Biochemist: Which surface of the target, an ORF6C domain-containing protein from an Anaerolineales bacterium, does this antibody Fv cover?

Structural biologist: A mostly helical face and its neighbouring loops. Every structure and outcome here is a prediction, with no measured affinity behind it.

Biochemist: I number each chain sequentially.

The target: MDSIEQRLSPRESVTPDQASQISQAVKTVAIALGKQTQRSEFGAVYGELYRKFGITSYKLMPASRFKESMQFLTEWYRSLTGSDEIPF

The starting design: VH: QVQLVQSGGGVVQPRRSLRLSCAASGFTFSVSAMHWVRQAPGKGLEWVAVITGMGFSKYYADSVKGRFTVSRDNSKNTLYLQMNSLRAEDTSVYYCARENYYLGYDGSISYYIDTWGQGTLVTVSS VL: QPVLTQPPSASGSPGQRVTISCSGSSSNLERAGFNWYQQLPGTAPKLLIYSNNKRPSGVPDRFSGSKSGTSASLAISGLQSEDEAVYYCAALFLGPNNVYVFGGGTKLTVL

Folding the sequences together gives this model.
Amino acid sequence: MDSIEQRLSPRESVTPDQASQISQAVKTVAIALGKQTQRSEFGAVYGELYRKFGITSYKLMPASRFKESMQFLTEWYRSLTGSDEIPF
Amino acid sequence: QVQLVQSGGGVVQPRRSLRLSCAASGFTFSVSAMHWVRQAPGKGLEWVAVITGMGFSKYYADSVKGRFTVSRDNSKNTLYLQMNSLRAEDTSVYYCARENYYLGYDGSISYYIDTWGQGTLVTVSS
Amino acid sequence: QPVLTQPPSASGSPGQRVTISCSGSSSNLERAGFNWYQQLPGTAPKLLIYSNNKRPSGVPDRFSGSKSGTSASLAISGLQSEDEAVYYCAALFLGPNNVYVFGGGTKLTVL
């Protein structure tokens, strides 16, 4: 059994490939959001993601929550565009 | 010019309800998280609630959970605080406040409140 | 809820340097951005320092902030009578309970 410290901490963060997928999804959402605000909205999208998942960097996303994070970004994209497409 | 104009305060009896409003202008409301912060007479600042720009996430101080609800109407650029089951200890000046962020090149982020309304007094007394 | 601890008061004479401490015990603060707010009597708070050490436009450079581990400090050099106010530190505690917390405030008196 892992130490008590390990049971109280995130056990494993996303892989570099998963982190890259998160950052690309963030970029796609930020561009869509930026069309409505006429400026880059990377910080607004990272801010929603980080607050929802309780993290300080997308590279620290728990591996167990990777799919949930991608679903969150997908649903947000769909709400911004009205599209069923998943461009990431 | 960023402005936060508050309304809805007043004197109410315990266990009653009150809704505060905060009208925003001069910025893109829908991408800004918004806070409620209160200050009891002669006391320090107490954070109350936050709602994210799209409203995907809401968080509350333990002292108000289950009694207060933060909401926003992005089509009206308006933030709300619904205060139910009011108690004497809820007596405070209530501020609405806009959150901003600092995004580092490494994807790190920090959050701060950059703009405050002038506050509205809520007095809960029998 | 997490706590940020400040001394209740501080004082200094015009021209002196004063520091105000802000300490927390939670390891979540290791990566936090500390913010500082100034509240003049009878007014709403005003942002003074964000992200540990950054000044918004219009804040004089005699105000500075720093962070060490889970603690932060506000320094005011060249103290002026207009600096008499209550100063609050604050930070966002990210985690299962995403809460924003203010310190108890430090009343600065300019002698």

In the first candidate, heavy-chain Thr52 contacts target Glu48 and Arg51, and heavy-chain Gly107 hydrogen-bonds through its backbone to target Tyr50. Would Thr52Ser + Gly107Tyr leave binding unaffected?

Structural biologist: No, predicted binding rises, and this becomes the working design. Ser52 still touches Glu48, while Tyr107 keeps the backbone bond and lies against target Tyr46 and Tyr58. Covering those aromatic rings plausibly helps, though neither mutation is tested alone.

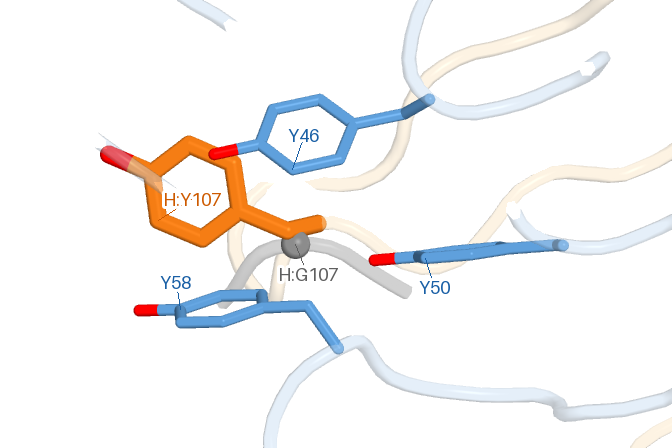
Heavy-chain Gly107Tyr near target Tyr46, Tyr50 and Tyr58, with the old side chain gray, the new one orange and target residues blue. Dashes in these pictures mark polar contacts in a single prediction; only those that persist from model to model count as bonds in the text.

Biochemist: Heavy-chain Leu103 touches target Phe42 and Gly43; heavy-chain Tyr111 bonds to target Gly47's backbone and rests on target Arg51. Is Leu103Phe + Tyr111Ile a downgrade from the working design?

Structural biologist: Yes, a large predicted downgrade. Phe103 additionally reaches target Tyr46, but Ile111 loses the hydrogen bond and only grazes Arg51. I suspect the missing tyrosine, without being able to separate the two.

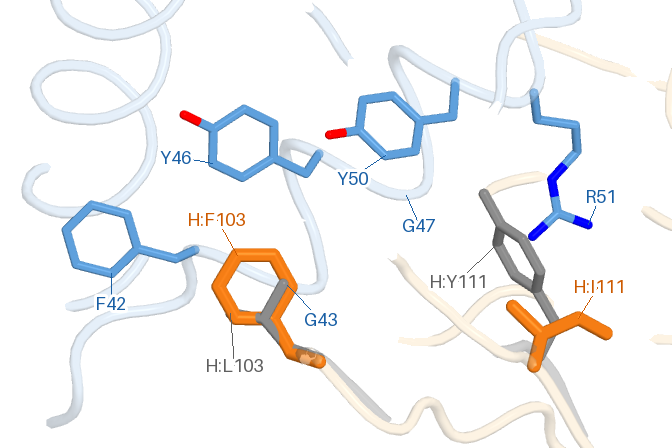
Heavy-chain Leu103Phe + Tyr111Ile near target Phe42, Gly43, Tyr46, Gly47 and Arg51.

Biochemist: Heavy-chain Gly53 makes a backbone bond to target Glu48, and heavy-chain Tyr101 covers target Gly43 and Ala44. Is Gly53Leu + Tyr101Phe likely to strengthen binding?

Structural biologist: No, it is predicted to be neutral, so we leave it. Leu53 trades that bond for packing on target Ala44, Glu48 and Trp76, and Phe101 adds target Gly47. Heavy-chain Glu99 also approaches the like-charged Glu48, so gains and costs may cancel.

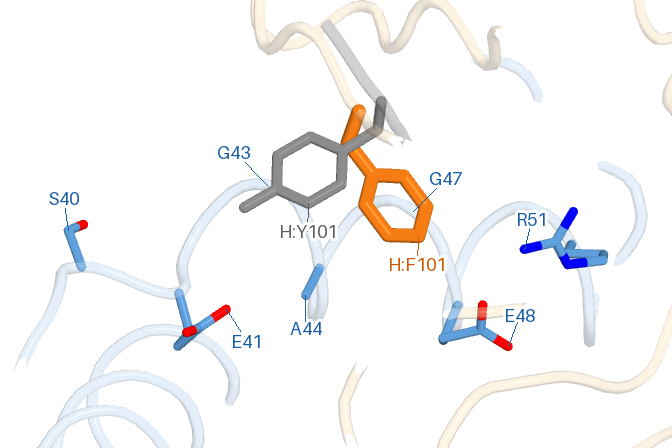
Heavy-chain Tyr101Phe near target Gly43, Ala44 and Gly47.

Biochemist: Heavy-chain Ile109 sits on target Gly43, Tyr46, Gly47 and Tyr50. Is it true that Ile109Met would leave binding unchanged?

Structural biologist: No, computed binding improves, and Met109 joins the working design. Its partners are the same, while other contacts come and go. Flexible, unbranched methionine may fit better over the shallow surface those glycines leave.

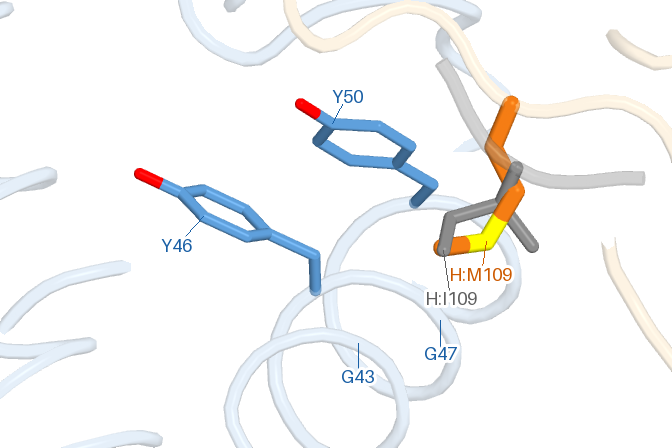
Heavy-chain Ile109Met near target Gly43, Tyr46, Gly47 and Tyr50.

Biochemist: Light-chain Leu94 leans on target Thr56. Should Leu94Gln be considered a downgrade?

Structural biologist: No, a lateral move in the predictions, and not adopted. Gln94 hydrogen-bonds to target Ile55's backbone instead, perhaps an even exchange for the lost packing.

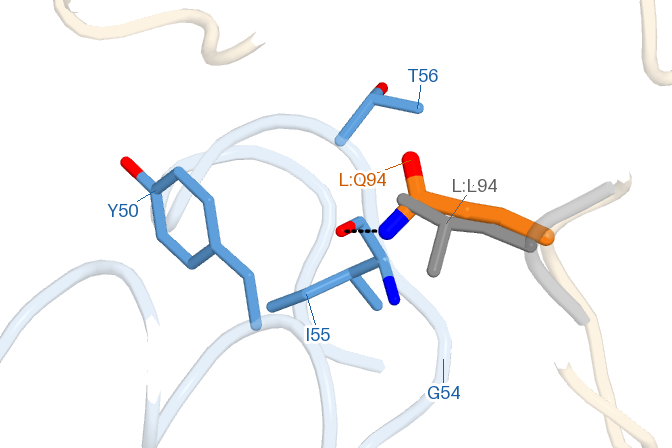
Light-chain Leu94Gln near target Ile55 and Thr56.

Biochemist: Heavy-chain Ser57 lies against target Arg51. Is Ser57Leu likely to strengthen binding?

Structural biologist: No, it is expected to weaken it greatly. Leu57 meets target Lys52 instead, and heavy-chain Met54 loses its backbone bond and packing with target Glu48. The extra bulk probably displaces this CDR-H2 loop.

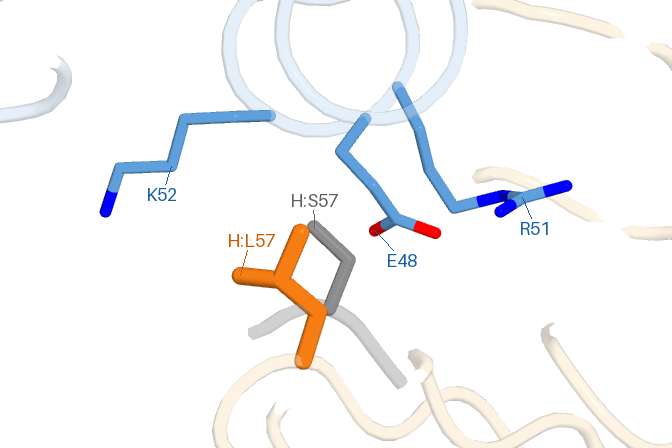
Heavy-chain Ser57Leu near target Glu48, Arg51 and Lys52.

Biochemist: Heavy-chain Val31 nestles against target Leu33, Glu41 and Ala44. Would Val31Pro leave binding unaffected?

Structural biologist: No, modelled binding drops. Pro31 leaves Leu33 and merely brushes target Arg39, Glu41 and Ala44. Its ring, tied to the backbone, apparently cannot reproduce valine's nonpolar fit.

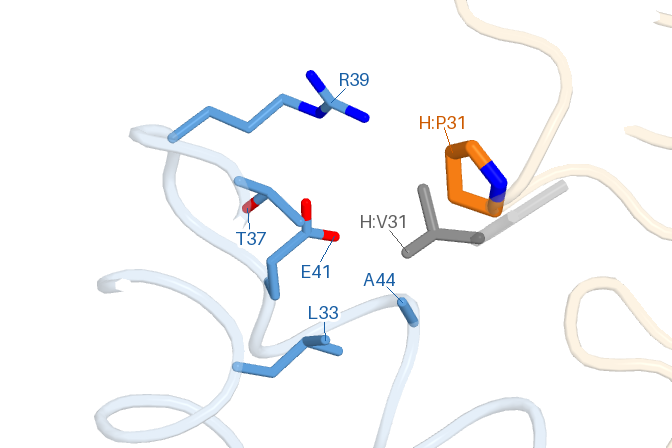
Heavy-chain Val31Pro near target Leu33, Arg39, Glu41 and Ala44.

Biochemist: Heavy-chain Ser108 grazes target Thr56, and light-chain Arg31 touches target Leu60. Does Ser108Gly + Arg31Ser count as a downgrade?

Structural biologist: No, the prediction is about level, and the working design stays. Both new residues only skim Thr56, and heavy-chain Tyr111 stops packing on target Arg51. The Leu60 contact seems dispensable.

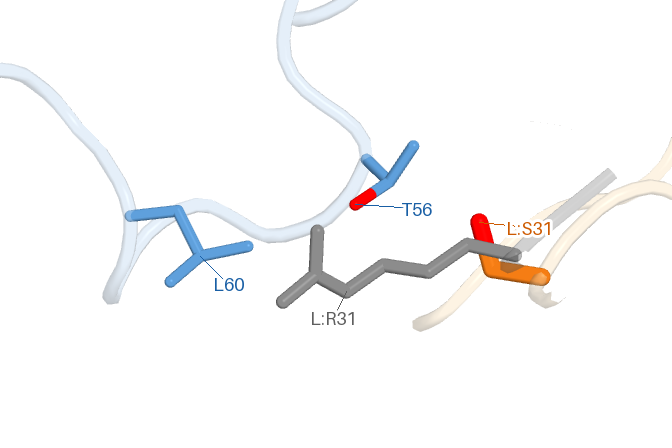
Light-chain Arg31Ser near target Thr56 and Leu60.

Biochemist: Heavy-chain Tyr101 now rests on target Gly43. Should Tyr101Asp strengthen binding?

Structural biologist: No, predicted binding weakens. Asp101 makes no lasting contact. Since phenylalanine was tolerated in an earlier pair, a ring lying on the helix probably matters more than the hydroxyl.

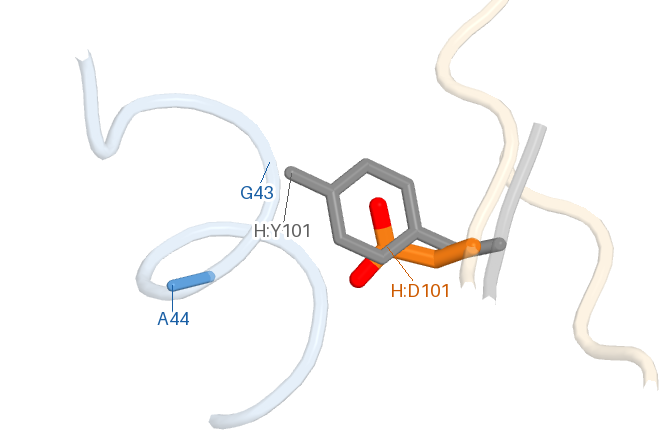
Heavy-chain Tyr101Asp near target Gly43 and Ala44.

Biochemist: Heavy-chain Met54 packs against target Glu48 and Trp76, with a backbone bond to Glu48. Is it true that Met54His would make no difference?

Structural biologist: No, computed binding falls. His54 keeps the backbone bond and Trp76, touches target Leu33 and adds a side-chain bond to Glu48. The contacts don't explain the drop, though a polar ring may suit these greasy neighbours less.

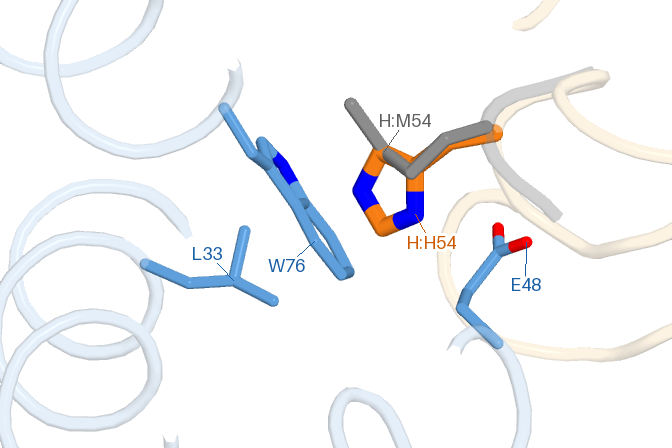
Heavy-chain Met54His near target Leu33, Glu48 and Trp76.

Biochemist: Heavy-chain Thr28 touches target Thr37 and hydrogen-bonds to target Arg39. Is Thr28Tyr a step down?

Structural biologist: Yes, a predicted downgrade. Tyr28 packs against both and bonds to Thr37's backbone, but gives up the Arg39 bond, which may be worth more.

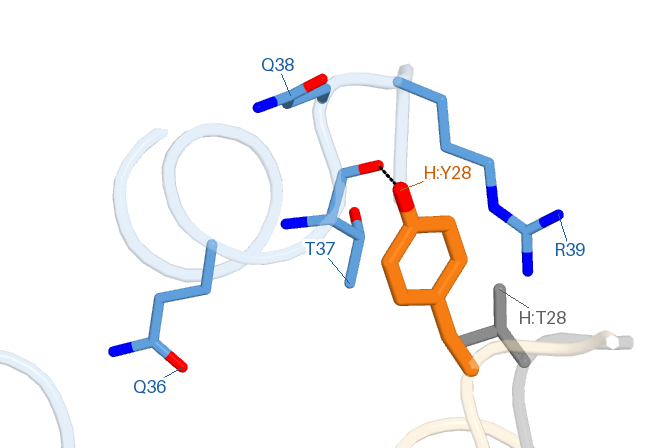
Heavy-chain Thr28Tyr near target Thr37 and Arg39.

Biochemist: Heavy-chain Tyr59 packs on target Arg51 and bonds to its backbone; heavy-chain Tyr107 covers target Phe42, Tyr46 and Tyr58. Is Tyr59Trp + Tyr107Leu likely to strengthen binding?

Structural biologist: No, it probably weakens it, by the predictions. Trp59 keeps the packing without the bond. Leu107 retains its backbone bond to target Tyr50 but misses Phe42. Either loss could be responsible.

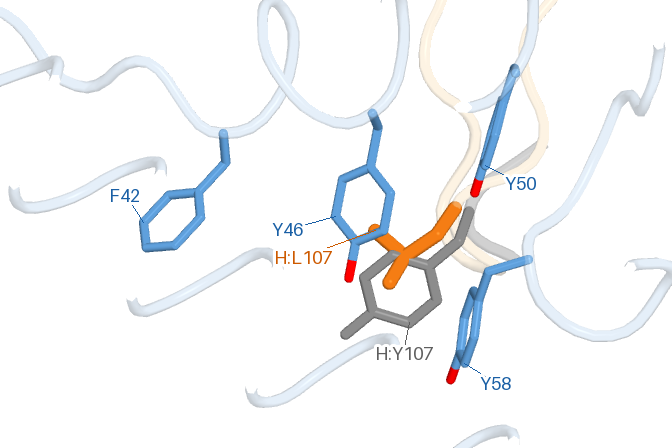
Heavy-chain Tyr107Leu near target Phe42, Tyr46, Tyr50 and Tyr58.

Biochemist: Heavy-chain Phe56 contacts target Glu48, Phe72 and Trp76, and light-chain Leu94 touches target Thr56. Would Phe56Pro + Leu94Ile leave binding unaffected?

Structural biologist: No, modelled binding declines. Ile94 reaches target Tyr50, Arg51, Gly54 and Ile55, but Pro56 loses steady contact and heavy-chain Met54's backbone bond to Glu48 goes. Uncovering the aromatic patch is the likelier cost, though it isn't isolated.

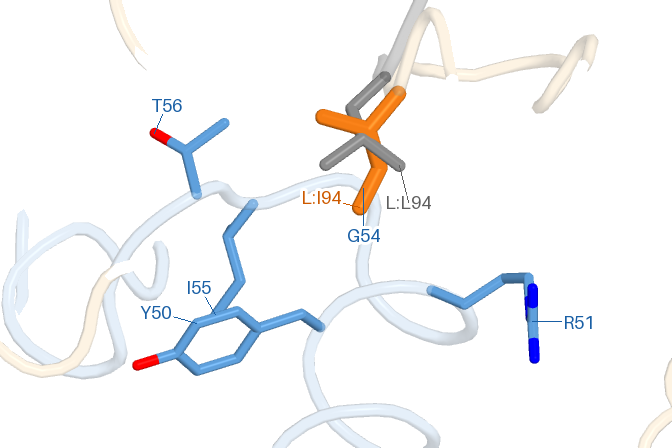
Light-chain Leu94Ile near target Tyr50, Arg51, Gly54, Ile55 and Thr56.

Biochemist: Heavy-chain Val31 touches target Leu33, Glu41 and Ala44, while heavy-chain Val50 hardly reaches target Arg51. Is Val31Asn + Val50Asp a downgrade?

Structural biologist: Yes, it is predicted to be. Asn31 bonds to Glu41 but leaves Leu33; Asp50 forms a salt bridge with Arg51, which heavy-chain Tyr111 no longer packs against. The polar gains may not repay the lost packing and shed water.

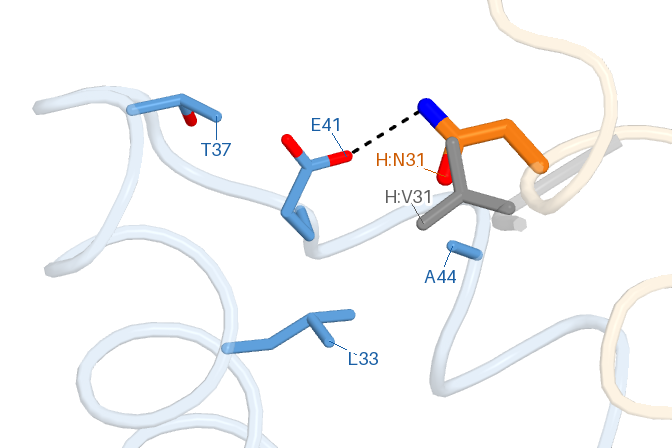
Heavy-chain Val31Asn near target Leu33, Glu41 and Ala44.

Biochemist: With that same Val31, and heavy-chain Ser57 against target Arg51, is Val31Thr + Ser57Arg likely to strengthen binding?

Structural biologist: No, predicted binding is far weaker. Thr31 bonds to target Glu41 and keeps Leu33, but loses Ala44. Arg57 brings positive charge beside target Lys52, and heavy-chain Met54 and Phe56 lose their hold on target Glu48. The resemblance to Ser57Leu suggests bulk at 57, perhaps compounded by repulsion.

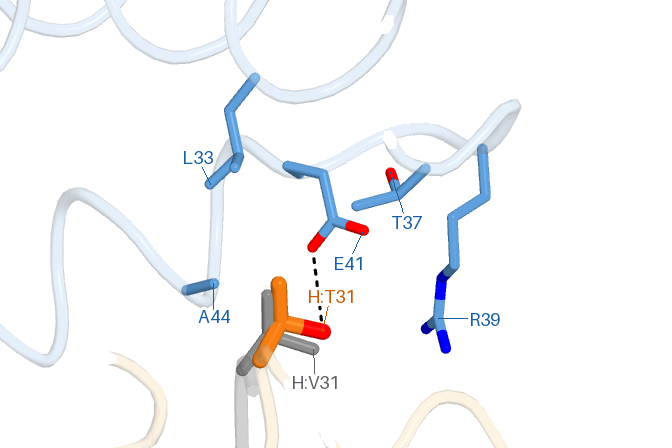
Heavy-chain Val31Thr near target Leu33, Glu41 and Ala44.

Biochemist: Light-chain Leu92 only brushes target Arg51. Would Leu92Gln leave binding unaffected?

Structural biologist: Yes, essentially unaffected in the predictions, so it isn't kept. Gln92 is just as marginal a contact, which probably explains it.

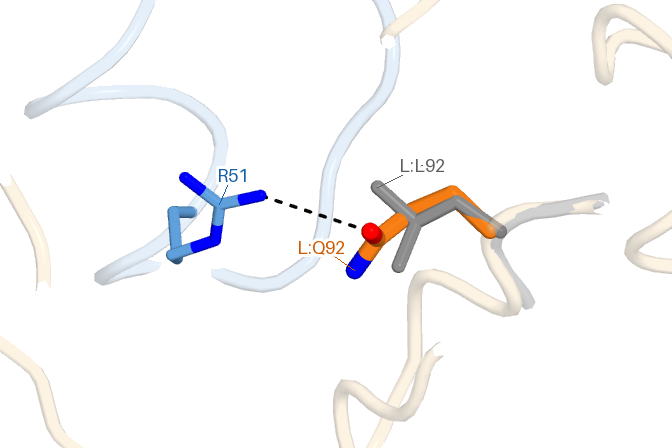
Light-chain Leu92Gln near target Arg51.

Biochemist: Which design comes out best?

Structural biologist: The one carrying heavy-chain Thr52Ser + Gly107Tyr + Ile109Met. It is predicted to bind far better than the start, with a confidently modelled interface.

Its sequences: VH: QVQLVQSGGGVVQPRRSLRLSCAASGFTFSVSAMHWVRQAPGKGLEWVAVISGMGFSKYYADSVKGRFTVSRDNSKNTLYLQMNSLRAEDTSVYYCARENYYLGYDYSMSYYIDTWGQGTLVTVSS VL: QPVLTQPPSASGSPGQRVTISCSGSSSNLERAGFNWYQQLPGTAPKLLIYSNNKRPSGVPDRFSGSKSGTSASLAISGLQSEDEAVYYCAALFLGPNNVYVFGGGTKLTVL

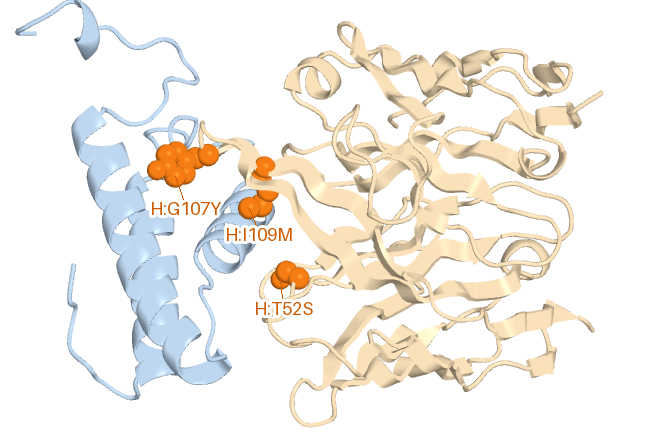
The final complex, target pale blue and binder pale orange, with side chains that differ from the start as orange spheres.

Biochemist: What does this target want from a binder?

Structural biologist: The predictions favor broad nonpolar cover from heavy-chain CDR-H3: a ring at 101 and methionine at 109 over the glycine-bearing helix, and tyrosine at 107 against target Phe42, Tyr46 and Tyr58. Target Glu48 takes hydrogen bonds from heavy-chain Ser52 and the backbones of Gly53 and Met54, while Met54 and Phe56 cover target Trp76. Target Arg51 pairs with heavy-chain Glu99, is flanked by heavy-chain Tyr59 and Tyr111, and bonds through its backbone to light-chain Asn98. Heavy-chain 28 suits a small hydrogen-bonding residue, and 31 a compact nonpolar one. Light-chain 31, 92 and 94 look more tolerant.

The predictions argue against bulk or positive charge at heavy-chain 57, against removing the interface's aromatic rings, and against assuming that a new hydrogen bond or salt bridge will repay lost packing.